The binder covers an arginine-rich surface of a TraR/DksA family transcriptional regulator from Thiocapsa. Two helical stretches of this target supply most of the charged side chains, while nearby loops present a hydrophobic patch of leucine, valine and phenylalanine. The starting design, a 67-residue minibinder, lies across this surface mainly through its second helix.

Target sequence: MTSDPRTYGERLQSELDALIIDIAESNDAGGTVELDQTRVGRLSRMDAMQQQAMAKNTHERYGIRRRQIEAALARIEAGTFGLCCLCREPLDSERLDSDPAVVFCADCAEAREQERGQR

Starting design: PNYGGYREEVEDIVEVVQELYPSLDPDEVEMFIYANLEVNEKFRELFLKLMEADEEEMKRLIKKYLQ

Folding the sequences together gives this model.
């Protein structure tokens, strides 16, 4: 059931939709966002600048995740979903159940970590 | 089916991303790069520009893309 690409596609699309909302809210200058800022008790200018910097870093993490999800959806459409991008072996259903956007099998992921870390 | 011939170039990009955005997990950045090289034509165009760029231009392009 959860191994069906259509089921993973539905999960990925749902996560993408939620993520797009999160990204928009982090950038939104609308009245609702201003009311939330007012609830936080009139942050000092310095705290606001620090929180803006933290929000920017969060926004960038969301951007990477968004593009990963979009790529996973494109792989479903192309028929390569569930195959490791490096060795082309099928990914374990356990890995896909955990995160349908993974693109390396466990062995390739470990090998890439070792190359970076020089174990 | 891989961009294994670009391994060093991808690692260079990951290192620049890490310098600009220390909160990003380098393993996730690497996965993002390979996945998008496979299926994202706009990203492939960016990747080619990164290969020709010096470090300062690479930082500029990465910042713009992730903006």
């Amino acid at each position: 059931m959860t191994s069906d690409p259509r089921t993973y596609g539905e999960r990925l699309q749902s996560e993408l939709d939620a993520l797009i909302i999160d990204i928009a809210e982090s950038n939104d200058a609308g009245g609702t966002v201003e009311l939330d800022q007012t609830r936080v008790g009139r942050l000092s200018r310095m705290d606001a600048m620090q929180q803006q910097a933290m929000a920017k870093n969060t926004h960038e993490r969301y951007g990477i995740r968004r593009r990963q999800i979009e790529a996973a959806l494109a792989r479903i459409e192309a028929g390569t979903f569930g195959l490791c991008c490096l060795c082309r072996e099928p990914l374990d259903s356990e890995r896909l159940d955990s995160d349908p956007a993974v693109v390396f099998c466990a062995d390739c992921a470990e090998a890439r970590e070792q190359e970076r870390g020089q174990r | 089916p891989n961009y294994g011939g670009y391994r060093e170039e991808v690692e260079d990009i990951v290192e620049v991303v890490q310098e600009l955005y220390p909160s990003l997990d380098p393993d996730e950045v690497e996965m993002f790069i390979y996945a998008n090289l496979e299926v994202n034509e706009k990203f492939r165009e960016l990747f080619l520009k990164l290969m020709e760029a010096d470090e300062e231009e690479m930082k500029r392009l990465i910042k713009k893309y992730l903006q």

All structures and effects of sequence changes described here are computed, not measured. Each trial makes one or two swaps in the baseline, the best binder design up to that point.

## Trial 1: Leu24→Phe and Asn36→His

Predicted binding after Leu24→Phe and Asn36→His is essentially unchanged. In the binder loop preceding helix 2, Phe24 rests against target Glu60, Arg61 and Ile64, just as leucine does. On helix 2, Asn36 only grazes target Arg67 and Ala71, whereas His36 packs against both and hydrogen bonds to the Arg67 backbone. Binder Phe32 and Tyr65 lose their packing with target Ile64 and Arg67, respectively, which may offset that gain. Neither swap is kept.

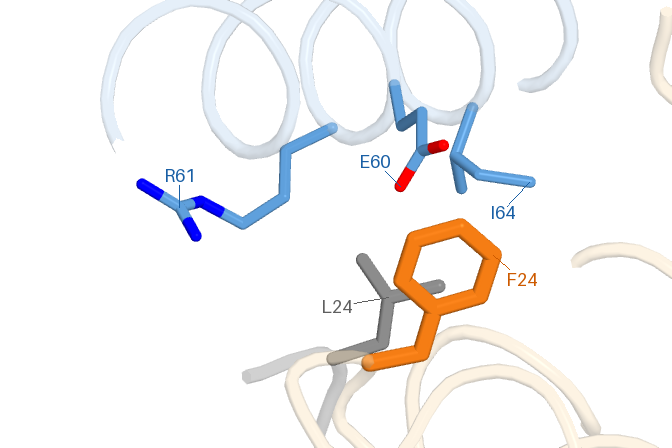
Leu24→Phe, with the old side chain in gray, the new one in orange, and target Glu60, Arg61 and Ile64 in blue. Only one of the repeated predictions is pictured each time, with dashes for its possible hydrogen bonds; the text follows the consensus of the predictions, so the two can differ.

## Trial 2: Ser23→His

The Ser23→His variant is expected to bind more tightly than the baseline. This loop serine scarcely reaches target Asn57 and Arg61. Histidine packs against target Asn57 and Glu60 and hydrogen bonds to both, so its larger polar side chain probably spans a gap that serine cannot. His23 enters the baseline.

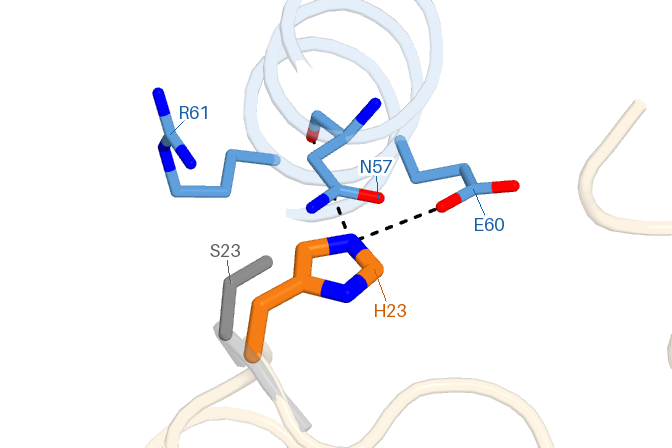
Ser23→His beside target Asn57, Glu60 and Arg61.

## Trial 3: Lys64→Glu

With Lys64→Glu introduced, computed affinity holds steady. Neither side chain makes a consistent target contact from this position on binder helix 4, which likely explains why reversing the charge matters so little. The baseline retains Lys64.

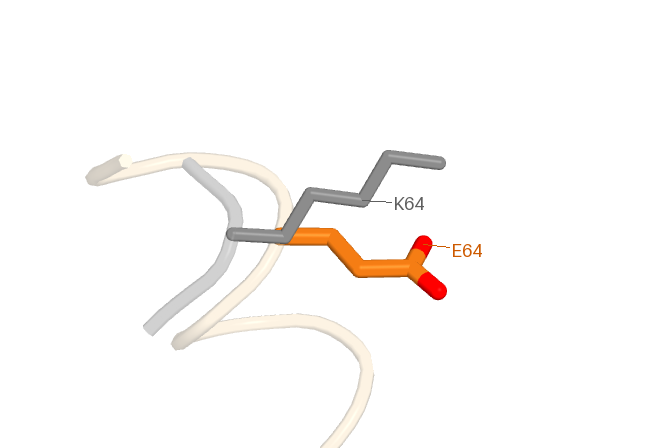
Lys64→Glu, with no target residue near enough to be drawn.

## Trial 4: Leu24→Trp and Met31→Tyr

The variant carrying Leu24→Trp and Met31→Tyr is modelled as a far weaker binder than the baseline. In the baseline, loop residue Leu24 lies against target Glu60, Arg61 and Ile64, and Met31 on helix 2 covers target Val103 and Phe104. The variant cannot be placed reliably on the target, so its contacts are unknown. Rigid aromatic rings may be too bulky at one or both sites. Both swaps are dropped.

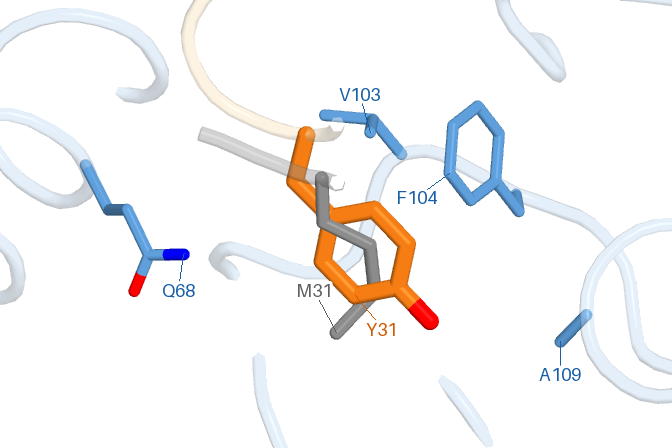
Met31→Tyr with target Gln68, Val103, Phe104 and Ala109.

## Trial 5: Glu15→Gln and Glu30→Tyr

The binder is modified by Glu15→Gln and Glu30→Tyr, and its predicted affinity stays level. Position 15, on helix 1, has no stable target contact either way. On helix 2, Tyr30 preserves the glutamate's packing against target Phe104 and Arg112 but cannot form its salt bridges to Arg112 and Arg116. Binder Glu11 and Pro26 also lose contacts with target Arg116. A new salt bridge from binder Asp27 to target Arg112 may partly compensate. The baseline is unchanged.

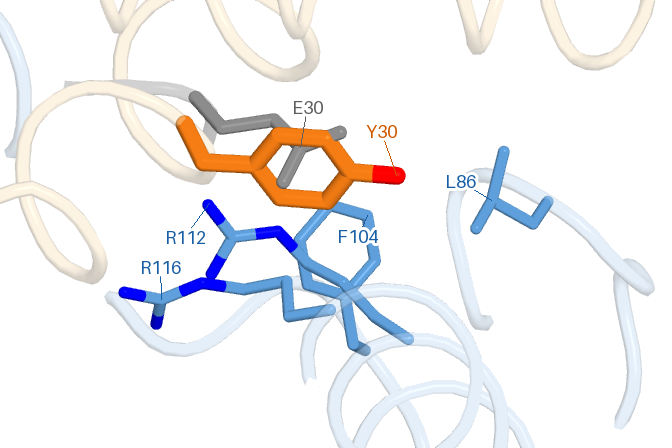
Glu30→Tyr among target Leu86, Phe104, Arg112 and Arg116.

## Trial 6: Asp27→Trp and Glu28→Trp

When Asp27→Trp and Glu28→Trp are introduced, modelled binding declines sharply. Near the start of binder helix 2, Asp27 forms a salt bridge with target Arg116, despite lying near the like-charged Glu113, and binder Glu28 hydrogen bonds through its backbone to target Gln68. No dependable bound arrangement emerges for the variant. Replacing two acids with large rings plausibly both crowds the interface and lessens attraction to the target's arginines. Neither swap is retained.

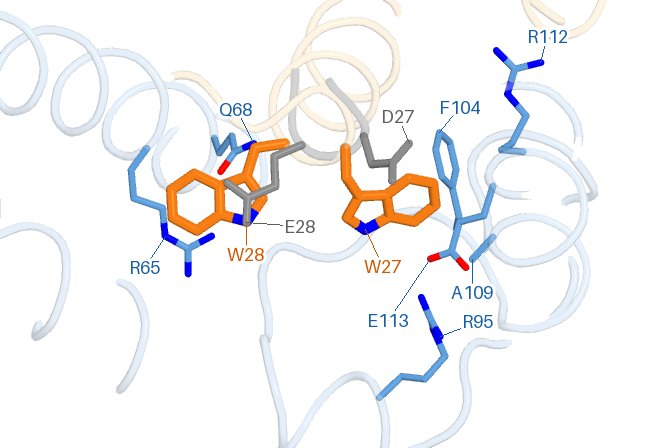
Asp27→Trp and Glu28→Trp near target residues including Gln68, Phe104, Arg112 and Glu113.

## Trial 7: Glu28→Gln and Ala35→Met

Binding after Glu28→Gln and Ala35→Met is predicted to be greatly reduced. Both sit on binder helix 2, where Ala35 rests against target Val103. The variant's position on the target is too uncertain to assign contacts. Glutamine could in principle preserve the backbone hydrogen bond from Glu28 to target Gln68, making the long methionine the likelier cause, although this pair does not isolate it. Both swaps are discarded.

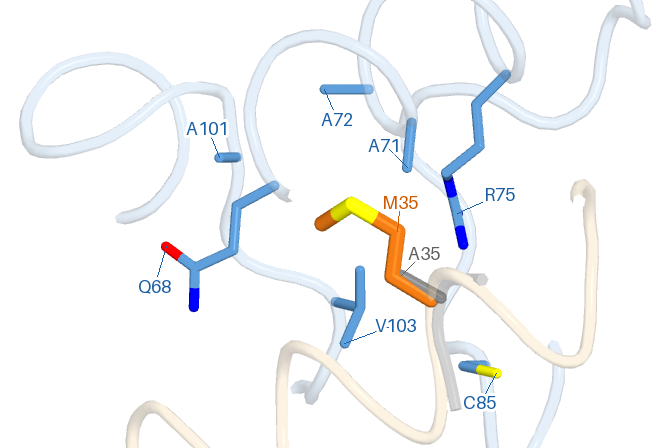
Ala35→Met with target residues including Ala71, Arg75, Cys85 and Val103.

## Trial 8: Ala35→Ile

The Ala35→Ile variant is expected to bind far less tightly than the baseline. Replacing only the methyl group that meets target Val103 is enough to leave the binder without a well-defined placement. Helix 2 probably approaches the target too closely here to accommodate a large, branched side chain. Ala35 stays.

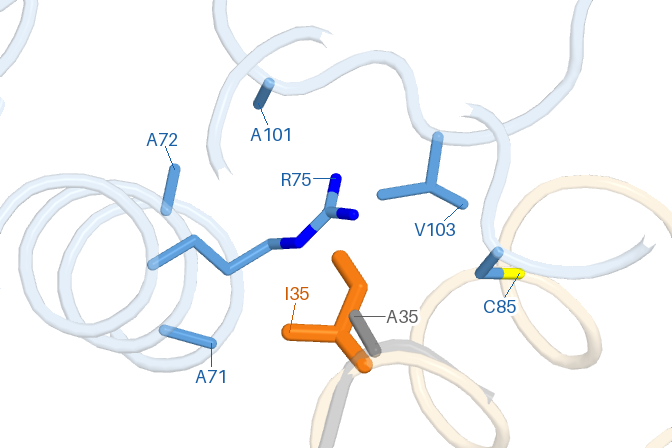
Ala35→Ile amid target Ala71, Ala72, Arg75, Cys85, Ala101 and Val103.

## Trial 9: Glu11→Arg

With Glu11→Arg in place, predicted affinity is about the same. From binder helix 1, Glu11 forms salt bridges with target Arg112 and Arg116. Arginine gives up both and lies against target Arg119, close to its positive charge. These contacts would suggest a penalty and do not explain the result, though exposed salt bridges often contribute little net energy. The swap is not kept.

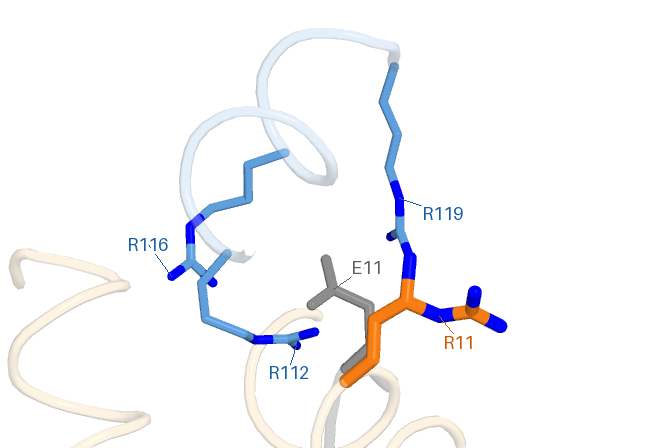
Glu11→Arg near target Arg112, Arg116 and Arg119.

## Trial 10: Ala35→Val

Set against the baseline, the Ala35→Val variant is computed to be a weaker binder. Valine still meets target Val103 and also reaches Ala71 and Arg75, while binder Met31 gains contact with target Gln68. However, binder Glu11 and Glu30 lose their salt bridges to target Arg116, and binder His23 loses its hydrogen bond to target Glu60. Even modest added bulk may shift helix 2 and loosen distant contacts, consistent with the larger loss for isoleucine. Alanine is again retained.

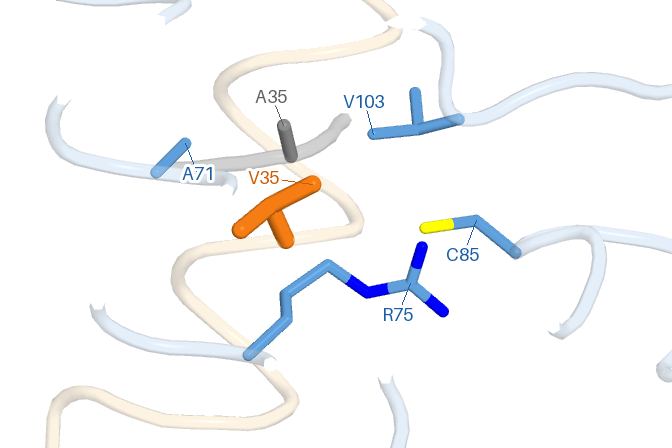
Ala35→Val beside target Ala71, Arg75, Cys85 and Val103.

## Trial 11: Tyr34→Ser and Asn36→Trp

Tyr34→Ser and Asn36→Trp modify binder helix 2, and predicted affinity rises. Serine keeps the tyrosine's contact with target Phe104 but not with Leu86. Where asparagine makes only glancing contact, Trp36 packs against target Glu70 and Ala71 and hydrogen bonds to the Arg67 backbone, while binder Val39 loses its packing with target Ala71. The broad indole may more than repay these losses, but the two swaps are not tested separately. Both join the baseline.

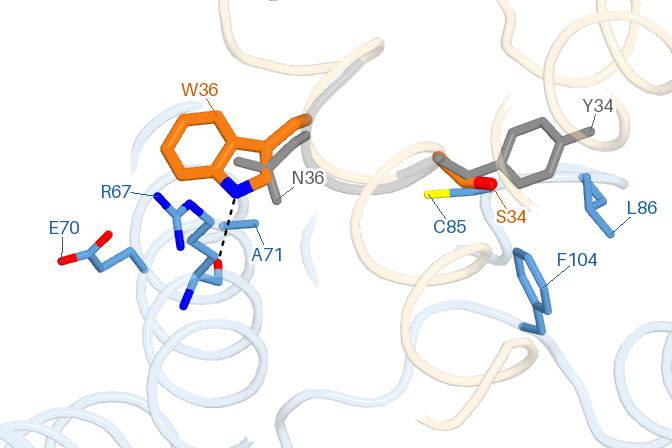
Tyr34→Ser and Asn36→Trp with target Arg67, Glu70, Ala71, Cys85, Leu86 and Phe104.

## Trial 12: Asn2→Ser and Phe32→Val

When Asn2→Ser and Phe32→Val are introduced, computed binding improves greatly. In the binder's N-terminal loop, Asn2 brushes target Cys85, Leu86 and Arg88, whereas Ser2 has no consistent contact. On helix 2, Phe32 packs against target Arg67, and Val32 against both Arg67 and Gln68. Binder Asp27 gains contact with target Glu113, but the binder's Glu28 and Trp36 lose their respective interactions with target Gln68 and Glu70. The smaller valine may let the helix seat better, though the contacts do not account for so large a gain or assign it to either swap. Both are carried forward.

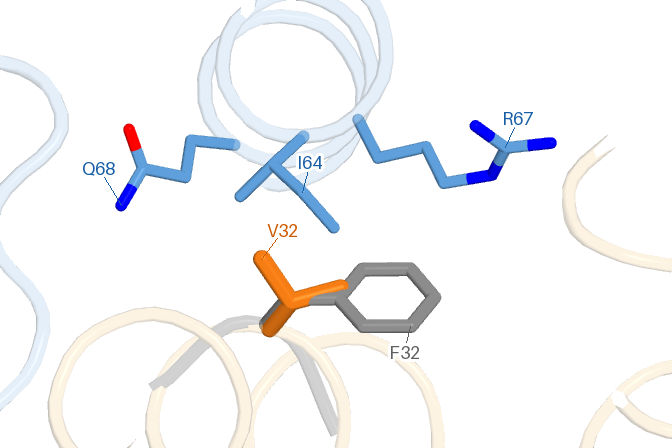
Phe32→Val next to target Ile64, Arg67 and Gln68.

## Trial 13: Glu11→Arg and Trp36→Leu

Modelled binding after Glu11→Arg and Trp36→Leu is roughly unchanged. Arg11 trades the salt bridges with target Arg112 and Arg116 for one with Glu115, while lying near the like-charged Arg112. Leu36 only skims target Ala71 and lacks the tryptophan's hydrogen bond to the Arg67 backbone. Either the swaps offset each other or the indole is dispensable in this baseline. Neither is adopted.

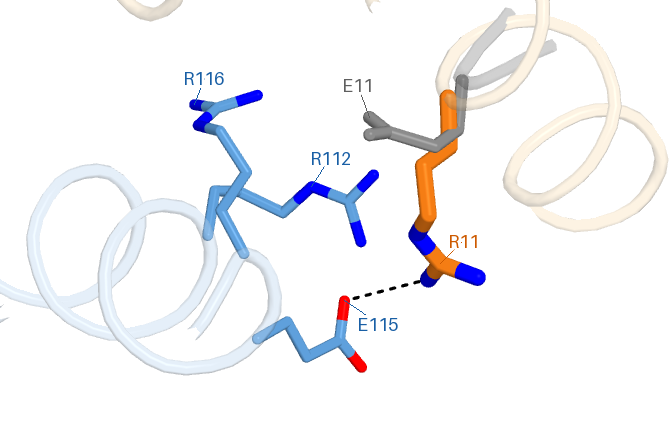
Glu11→Arg with target Arg112, Glu115 and Arg116.

## Trial 14: Pro26→Phe and Leu66→Ile

The variant with Pro26→Phe and Leu66→Ile is predicted to bind far more weakly than the baseline. Position 26 packs against target Arg116 before and after, and position 66, on helix 4, stays at the fringe of target Ile64 and Arg67. Elsewhere, binder Glu11, Asp27 and Glu30 lose contacts with target Arg116, Glu113 and Arg112, respectively, although binder His23 and Trp36 gain interactions. Proline suits the first turn of a helix, so replacing it may disturb how helix 2 presents its acids, an inference this pair cannot confirm. Both swaps are dropped.

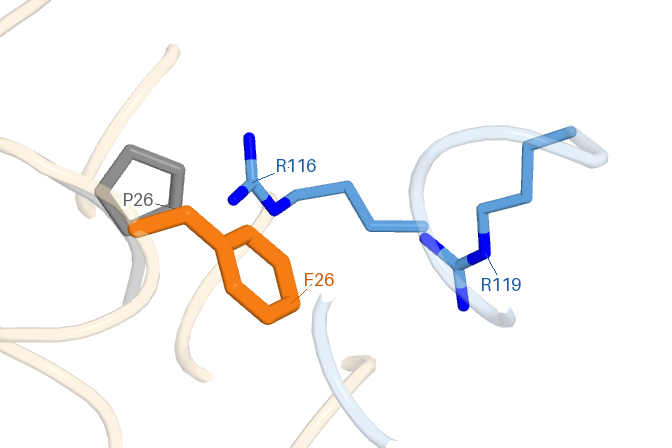
Pro26→Phe beside target Arg116 and Arg119.

## Trial 15: Glu38→Lys and Leu66→Phe

With Glu38→Lys and Leu66→Phe introduced, expected affinity falls steeply. On binder helix 2, Glu38 forms salt bridges with target Arg75 and Arg88 and a hydrogen bond with Thr80. Lysine loses this network, rests against target Cys85 and brings a positive charge near Arg88. Phe66 packs more fully against target Ile64 than leucine does, and binder Arg7 gains a salt bridge to target Glu115. The charge reversal is the likelier cause, though a cost at position 66 is not excluded. The baseline stands.

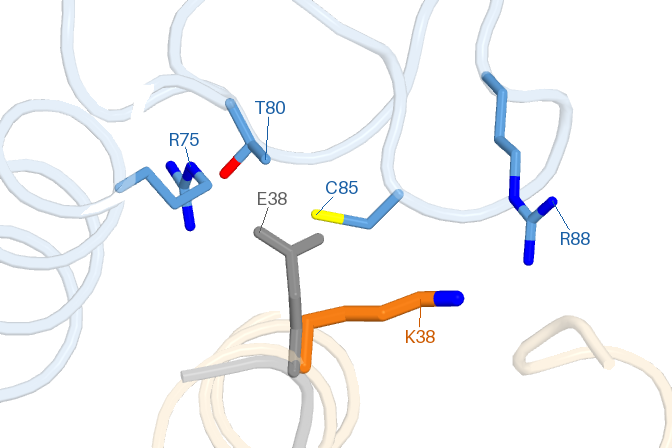
Glu38→Lys among target Arg75, Thr80, Cys85 and Arg88.

## Trial 16: Glu11→Gln and Met31→Gly

The variant carrying Glu11→Gln and Met31→Gly is modelled as a binder equivalent to the baseline. Gln11 replaces the glutamate's salt bridges with packing against target Arg112 and Arg119. Gly31 gives up most of the methionine's contact with target Val103 and Phe104, and binder Asp27 and Ala35 also lose packing. New salt bridges from helix 1 may compensate, linking binder Arg7 to target Glu115, and binder Asp12 and Glu15 to target Arg119. Neither swap is kept.

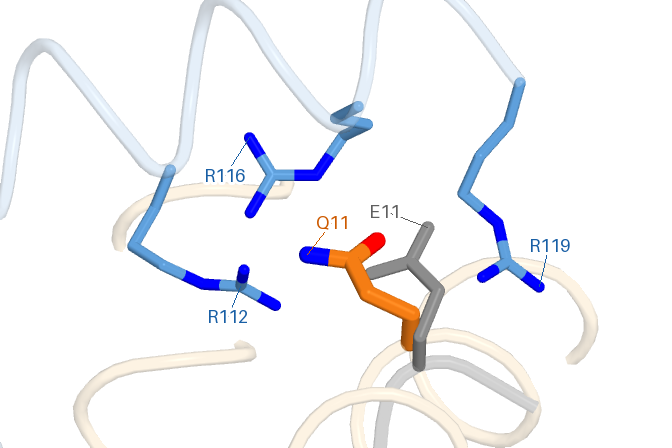
Glu11→Gln near target Arg112, Arg116 and Arg119.

## Trial 17: Glu11→Met and Ser34→Tyr

The binder receives Glu11→Met and Ser34→Tyr, and its computed affinity rises. Met11 forgoes the salt bridges to target Arg112 and Arg116 and lies along Glu115 and Arg119. Around it, binder Arg7 pairs with target Glu115, and binder Glu8 and Asp12 with target Arg119. The restored Tyr34 covers target Leu86 as well as Phe104, though binder Glu30 loses contact with the latter. The gain could reflect fuller hydrophobic coverage, better charge pairing along helix 1, or both. Both swaps enter the baseline.

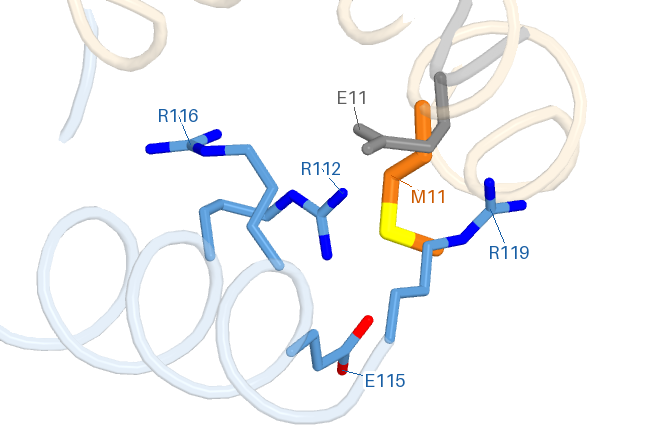
Glu11→Met with target Arg112, Glu115, Arg116 and Arg119.

## Trial 18: Glu38→Thr

When Glu38→Thr is introduced, predicted binding declines. Threonine hydrogen bonds to target Arg75 and touches Cys85, but the salt bridges to Arg75 and Arg88 and the hydrogen bond to Thr80 disappear. This single swap suggests that a short, neutral side chain cannot replace the reach and negative charge of glutamate. Glu38 stays.

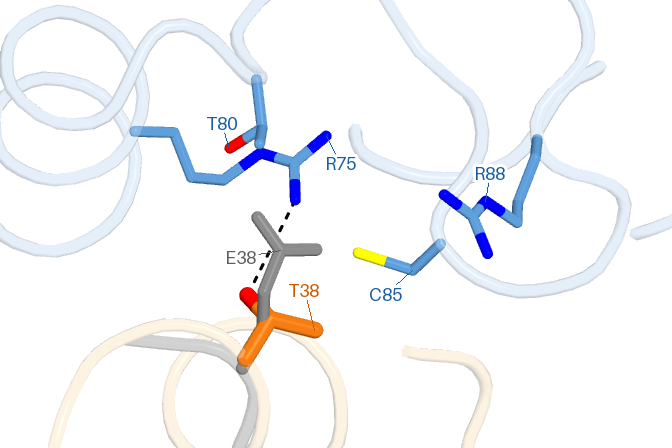
Glu38→Thr beside target Arg75, Thr80, Cys85 and Arg88.

## The final design and the target's preferences

The best design is the one from trial 17, which is predicted to bind far better than the starting design and has a confidently modelled interface. It carries Asn2→Ser, Glu11→Met, Ser23→His, Phe32→Val and Asn36→Trp, with position 34 back to tyrosine.

Final design: PSYGGYREEVMDIVEVVQELYPHLDPDEVEMVIYAWLEVNEKFRELFLKLMEADEEEMKRLIKKYLQ

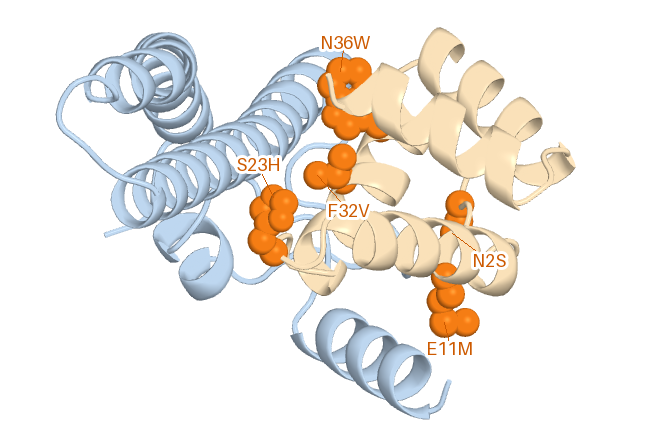
The final complex, with the target in pale blue, the binder in pale orange and side chains that differ from the start as orange spheres.

The predictions favor a binder whose second helix sits close against the target. The clearest preferences are a small alanine at binder position 35, against target Val103, and a glutamate at 38, reaching target Arg75, Thr80 and Arg88. In the preceding loop, they favor histidine over serine at 23 to engage target Asn57 and Glu60.

The best design also has a compact valine at 32, aromatic residues at 34 and 36, and methionine at 11, although each arrives alongside another swap. Binder Asp27 and Glu30 meet the target's Arg112 and Arg116 region, and acids on helix 1 meet target Arg119. Binder positions 11, 30 and 36 appear to tolerate varied side chains.

The predictions argue against enlarging binder Ala35 or removing the negative charge of Glu38. On the less specific evidence of paired swaps, they also disfavor replacing Pro26 and Leu66 together, and placing large aromatic residues at both 24 and 31 or at both 27 and 28.